The target is HPr, the phosphocarrier protein of the phosphotransferase system, from Gammaproteobacteria.

Target sequence: MLKKTLTIINQLGLHARAATKLVKLASQFESSIQVKRREREVNGKSIMGVMLLAAAKGSQIELIVNGADETSAMSELCHLIQNGFGEEK

Starting antibody Fv, numbered sequentially along each chain: VH: QVQLVQSGAEVKKPGSSVKVSCKASGGNFSDSATHWVRQAPGQGLEWIGRIILLFGLINYNQKFKGRATITADKSTSTAYMELSSLRSEDTAVYYCARKNRKYGQALSYWGQGTLVTVSS VL: QIQLTQSPSSLSASVGDRVTITCSASSSVKNIYWYQQKPGKAPKAWIYYTSKLVSGVPSRFSGSGSGTDYTLTISSLQPEDFATYYCQQLDYYPWTFGGGTKVEIK

Predicted starting complex, target first:
Amino acid sequence: MLKKTLTIINQLGLHARAATKLVKLASQFESSIQVKRREREVNGKSIMGVMLLAAAKGSQIELIVNGADETSAMSELCHLIQNGFGEEK
Amino acid sequence: QVQLVQSGAEVKKPGSSVKVSCKASGGNFSDSATHWVRQAPGQGLEWIGRIILLFGLINYNQKFKGRATITADKSTSTAYMELSSLRSEDTAVYYCARKNRKYGQALSYWGQGTLVTVSS
Amino acid sequence: QIQLTQSPSSLSASVGDRVTITCSASSSVKNIYWYQQKPGKAPKAWIYYTSKLVSGVPSRFSGSGSGTDYTLTISSLQPEDFATYYCQQLDYYPWTFGGGTKVEIK
């Protein structure tokens, strides 16, 4: 199990397009992926779950990744988020 | 099933560049990574880098010191790897490859390979 | 970067022999993947997640290991197993392969 805290840096935050990218990337891994903001923990492979976080620019989220490919999954998800989902910052 | 078809063999002079293409059929081109791996004659496999077009994610092996450029064209389902400032030690078979999710992150789909020969 | 050292670099064995190939990582990895490559052909994925066989791989093949030390074993070598075998880690960038082990049949 791996845990890492990241800051949302893109201008629009974890809105529908960014949430879709997160879910599509997370779904490529066997590992379970949870995304936590404040007291709400959601399935990172669920678009409805991820959108419920309402994580705006500057919000902190925690990735919780567990499984056979957890190291690869964490690395790729961190890269996507730290790249601002390829969106304007 | 995914199929990967690469461009033909090339002979290059030292100091020039080469651009190898990899056309994919089947699967989802934009969502999945396309990897580039080379194999010098009689030697092992070396990972060059990969691109996942939808996410704008590109990773390179730093060994290539920015000489490699990986791109993709969604409209033609074609990935490209360009290697500049060629040296004789860049002589190799260059492969494109993609994973099959059924087998984790293993590279299960491979192109036929492109021989690049760098000679003076 | 993580170096993968395969041993032996080559071996020659008889049909029916038990063959063991090792892959040692310079630091701990989560899993090792194995590829089979025959001359003039692209590599084939063979073993994933250290021990799971790709579909169509004969049950005489097995993989094991953890941390830095991993093995591929062929319980009863067959003529079609003549090939070079490569290990790979893909937990940390850059992805790296072992140097290969060439298996020749006597």

All structures and binding effects described here are inferred by computation, and none has been measured.

Heavy L54, in CDR-H2, only grazes target K21 and K24. What happens with the substitution L54F?

Prediction: The variant is expected to enhance affinity and becomes the template for further substitutions. The phenylalanine packs against both lysines, probably because its broad ring reaches their hydrocarbon stems more easily.

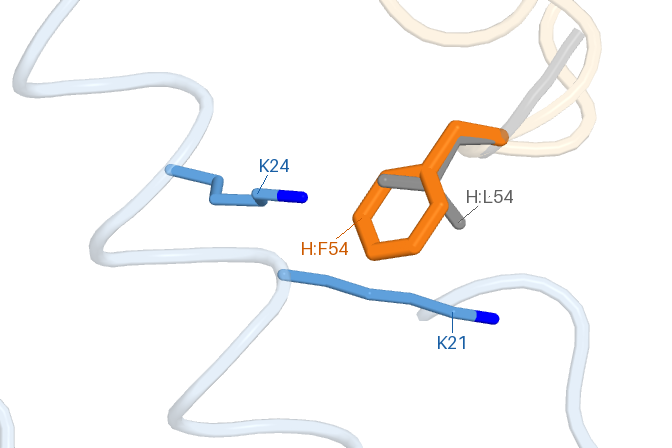
Heavy L54F beside target K21 and K24, with the old side chain gray, the new one orange and target residues blue. In every panel, a dashed line is a polar contact in that particular model; the discussion ignores those that don't recur across predictions.

Light D91, in CDR-L3, touches target T71 and hydrogen-bonds to S72. How does the uncharged D91N fare?

Prediction: It is computed to be unfavorable. The T71 contact survives but the bond to S72 does not, suggesting that the carboxylate is the better acceptor here.

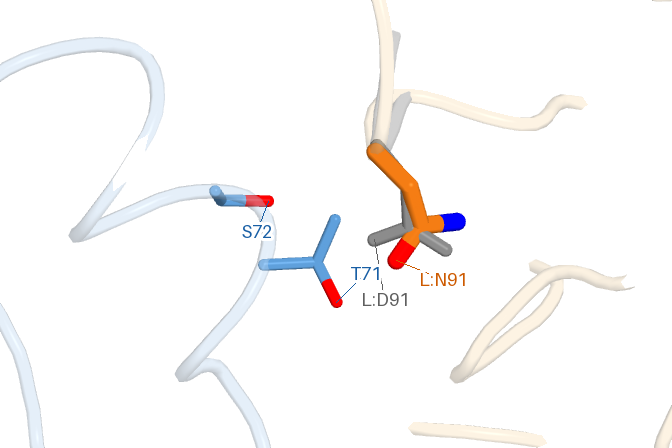
Light D91N beside target T71 and S72.

Heavy D31, in CDR-H1, forms a salt bridge with target K24 and bonds through its backbone to Q28, which heavy R101 of CDR-H3 also touches. What does D31E/R101Q do?

Prediction: The pair is predicted to stabilize the complex, and both substitutions join the template. The longer glutamate keeps both interactions and adds packing against K24. The glutamine still touches Q28 and hydrogen-bonds to the target backbone at S27 and Q28. Either change, or both, could be responsible.

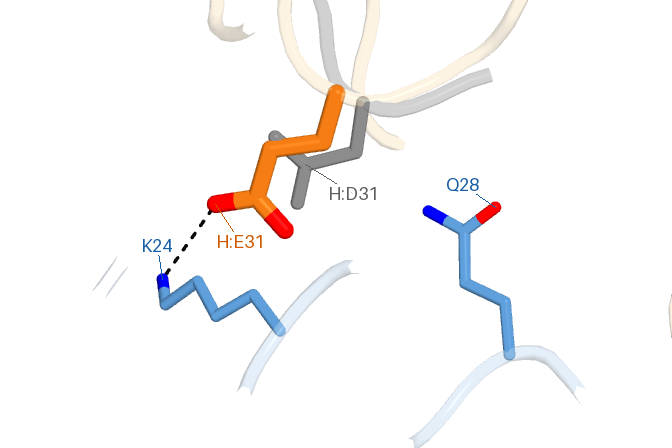
Heavy D31E beside target K24 and Q28.

With heavy Q101 now making those two backbone bonds, what if Q101K restores a positive charge?

Prediction: The effect is predicted to be neutral, so glutamine stays. Lysine keeps the bond to target S27 and the packing against Q28, and the second bond appears dispensable.

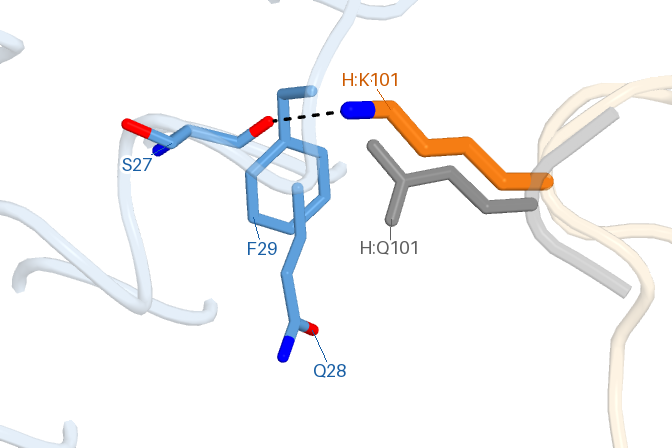
Heavy Q101K beside target S27, Q28 and F29.

Heavy R50, in CDR-H2, forms a salt bridge with target E76. What follows when R50E reverses its charge?

Prediction: Computed affinity hardly moves, and the template stands. The glutamate has no lasting target contact, and hydrogen bonds from light Y93 to E76 and heavy Q101 to Q28 disappear. However, heavy N59 engages target H79 and heavy L57 meets target L80, which may compensate.

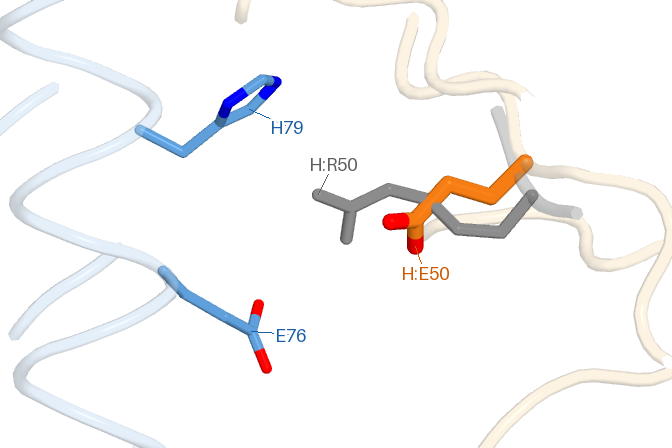
Heavy R50E beside target E76 and H79.

Light N31, in CDR-L1, hydrogen-bonds to the backbone of target A68. How does the longer side chain of N31R compare?

Prediction: This variant is expected to reduce affinity. Arginine rests against A68 without that bond, so a short amide probably fits this target loop better.

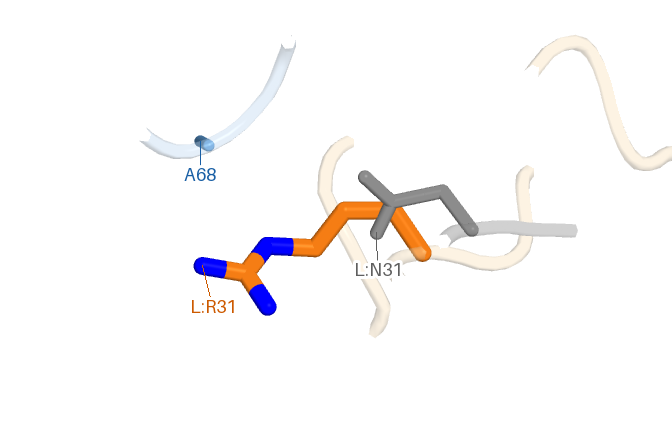
Light N31R beside target A68.

Back at heavy R50 and its salt bridge to target E76, what does R50Y bring?

Prediction: It is predicted to be neutral, and arginine remains. Tyrosine hydrogen-bonds to E76 and lies against it, while light Y93 loses its packing there. The exchange seems roughly even.

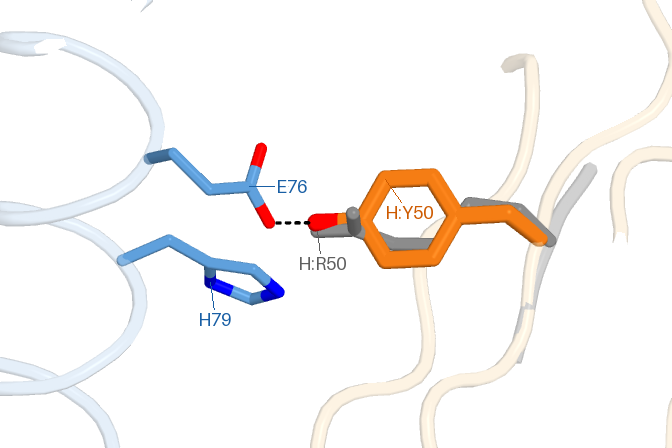
Heavy R50Y beside target E76 and H79.

Light Y49, in CDR-L2, lies against target E30 and D69 and hydrogen-bonds to the latter. What if Y49F removes its hydroxyl?

Prediction: Little change in affinity is expected, and the template keeps tyrosine. The ring now contacts target A68 and D69 without the bond, suggesting that the hydroxyl adds little.

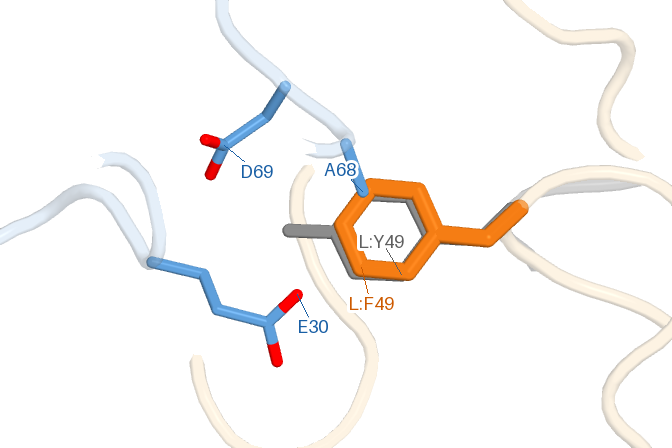
Light Y49F beside target E30, A68 and D69.

Heavy G56, in CDR-H2, scarcely reaches target N83, while heavy Q101 bonds to the target backbone at S27 and Q28. What is the effect of G56D/Q101K?

Prediction: The pair is computed to be neutral and is not retained. Aspartate forms a salt bridge with target K21, touches G86 and bonds through its backbone to N83, while lysine again loses the Q28 bond. The cost of stripping water from the charges may offset the new bridge.

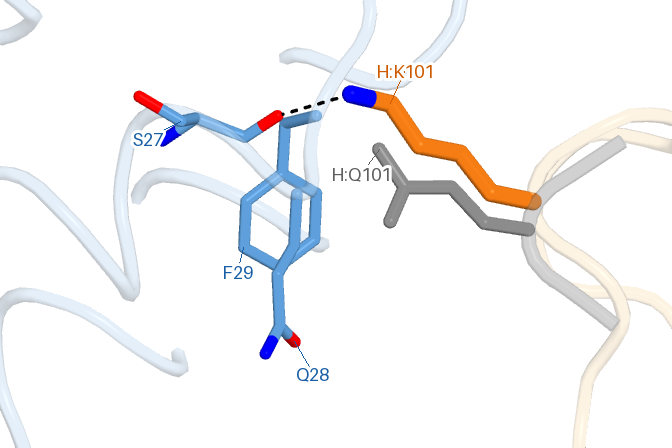
Heavy Q101K beside target S27, Q28 and F29.

Heavy L57, in CDR-H2, rests on target H79. How does this helical surface respond to L57E?

Prediction: The substitution is predicted to destabilize the complex. Glutamate hydrogen-bonds to H79 and touches target L80, but partly burying a charge beside that leucine probably costs more than the bond returns.

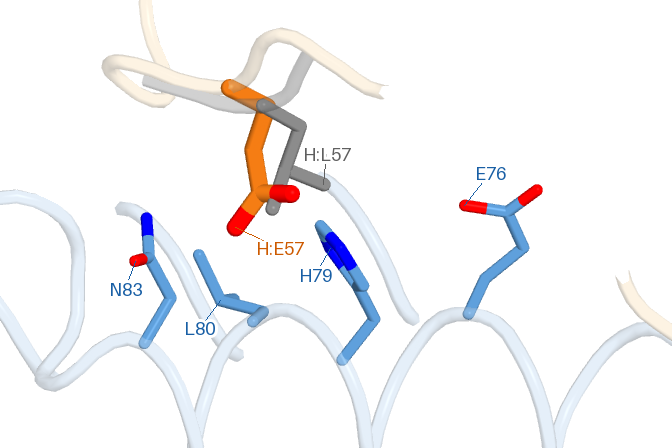
Heavy L57E beside target E76, H79, L80 and N83.

Heavy G56 still offers only a glancing contact with target N83. What happens when G56Y adds a large ring?

Prediction: Modelled affinity stays about level, so glycine remains. Tyrosine contacts target K21 and G86, its backbone bonds to N83, and heavy Q105 gains a bond to the target backbone at Q28. These added contacts leave the flat result unexplained.

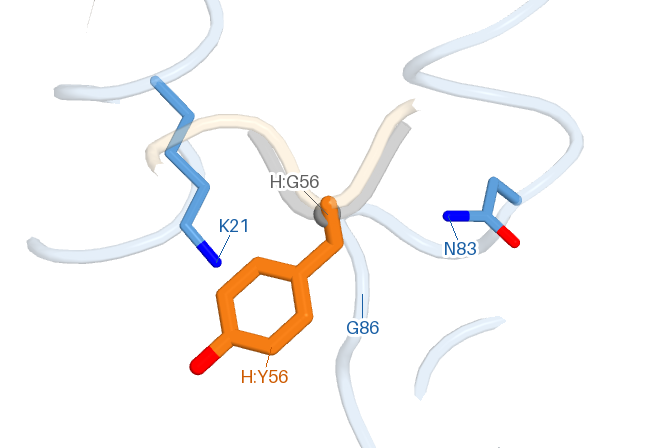
Heavy G56Y beside target K21, N83 and G86.

Light K30, in CDR-L1, lies against target A68 and E70, forming a salt bridge with the latter. What does the reversal K30E do?

Prediction: Predicted affinity decreases. The glutamate touches target T71 but sits close to E70, so repulsion likely replaces attraction.

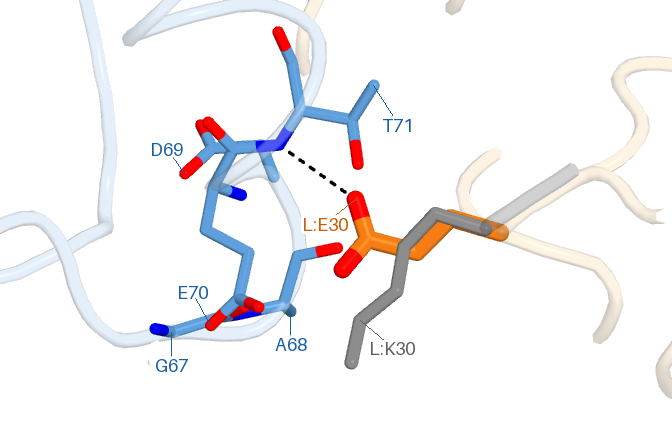
Light K30E beside target A68, E70 and T71.

In CDR-H3, heavy Q101 bonds to the target backbone at S27 and Q28, and heavy Q105 leans on target F29. What if Q101K/Q105R makes both positive?

Prediction: The combination is predicted to be deleterious. Arginine keeps the F29 contact and forms a salt bridge with target E76, but lysine loses any steady hold on the target. Since Q101K alone is computed to be neutral, the cause is probably Q105R or the pairing of two nearby charges.

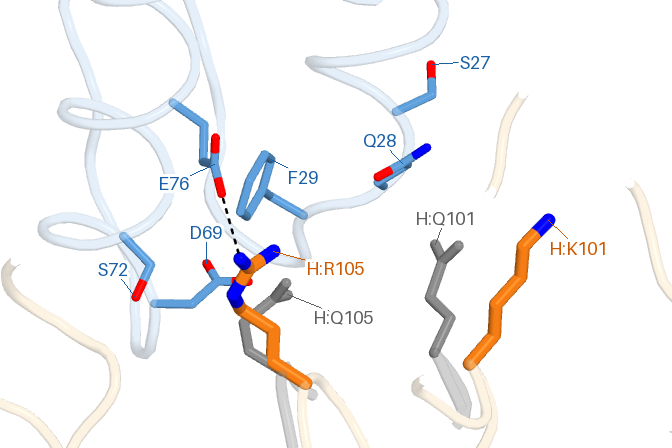
Heavy Q101K/Q105R beside target S27, Q28, F29 and E76.

What about a branched hydrocarbon, G56I, where heavy G56 just brushes target N83?

Prediction: No appreciable shift in affinity is computed, and the template is unchanged. Isoleucine touches target G86 and bonds through its backbone to N83. The position seems to tolerate very different side chains without rewarding them.

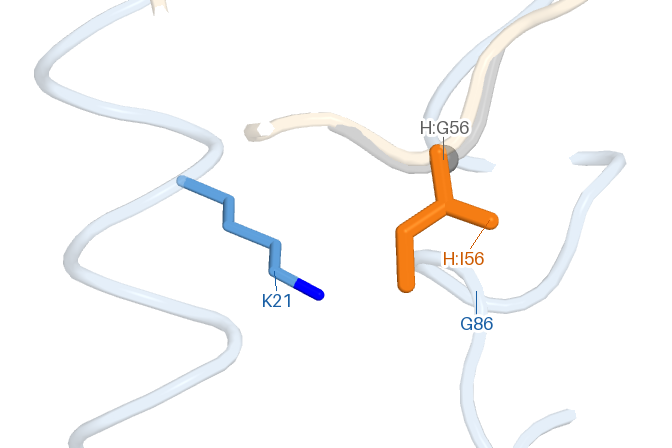
Heavy G56I beside target K21 and G86.

Heavy S32, in CDR-H1, makes no persistent contact with the target. How does S32I fare?

Prediction: It is computed to be favorable and enters the template. Isoleucine only grazes target Q28, but heavy Q105 gains a bond to that residue's backbone. The effect may be indirect, through support of the neighboring loops, since the same bond appears with G56Y without a predicted benefit.

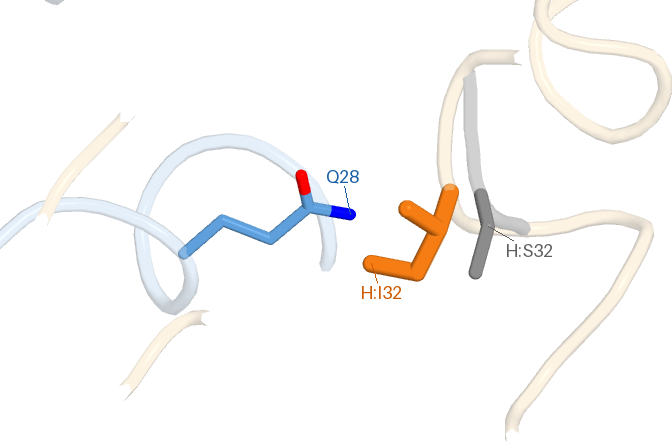
Heavy S32I beside target Q28.

Heavy N59, in CDR-H2, makes only marginal contact with target H79. What does the extra methylene of N59Q change?

Prediction: The variant is predicted to be neutral and is not kept. Glutamine packs against H79 and hydrogen-bonds to it, heavy R50 also bonds to H79, and the backbone of light L90 bonds to target S72. Light Y93 loses its H79 contact, which may cancel the gains.

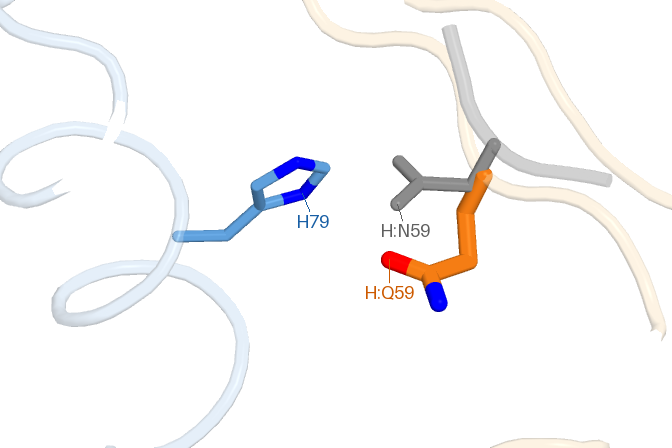
Heavy N59Q beside target H79.

The best design overall carries heavy D31E/S32I/L54F/R101Q with an unchanged light chain. It is computed to be far more favorable than the start, and its interface is modelled with confidence.

Final sequence: VH: QVQLVQSGAEVKKPGSSVKVSCKASGGNFSEIATHWVRQAPGQGLEWIGRIILFFGLINYNQKFKGRATITADKSTSTAYMELSSLRSEDTAVYYCARKNQKYGQALSYWGQGTLVTVSS VL: QIQLTQSPSSLSASVGDRVTITCSASSSVKNIYWYQQKPGKAPKAWIYYTSKLVSGVPSRFSGSGSGTDYTLTISSLQPEDFATYYCQQLDYYPWTFGGGTKVEIK

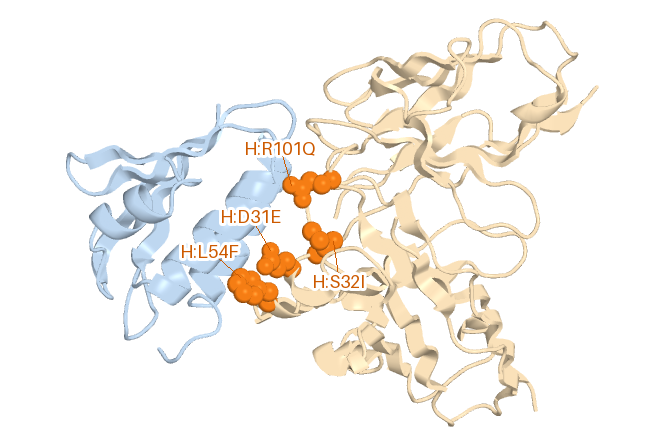
The final complex, with the target pale blue, the binder pale orange and side chains that differ from the start as orange spheres.

What, then, does HPr want from a binder? The predictions favor a hydrophobic CDR-H2: aromatic heavy F54 and F55 against target K21 and K24, with F55 also reaching L25 and L80, and heavy L57 against target H79 and L80. Around target K24, S27 and Q28, they favor acidic heavy E31 together with polar heavy Q101, and nonpolar heavy I32 nearby. Along target A68 to S72, they favor specific polar partners: positive light K30 for E70, the short amide of light N31 for the A68 backbone, and acidic light D91 beside T71 and S72.

Heavy positions 50, 56 and 59 and light position 49 tolerate the substitutions tried, and extra contacts there bring no predicted gain. The predictions argue against a negative charge at heavy 57 or light 30, arginine at light 31, asparagine at light 91, and positive charges at heavy 101 and 105 together.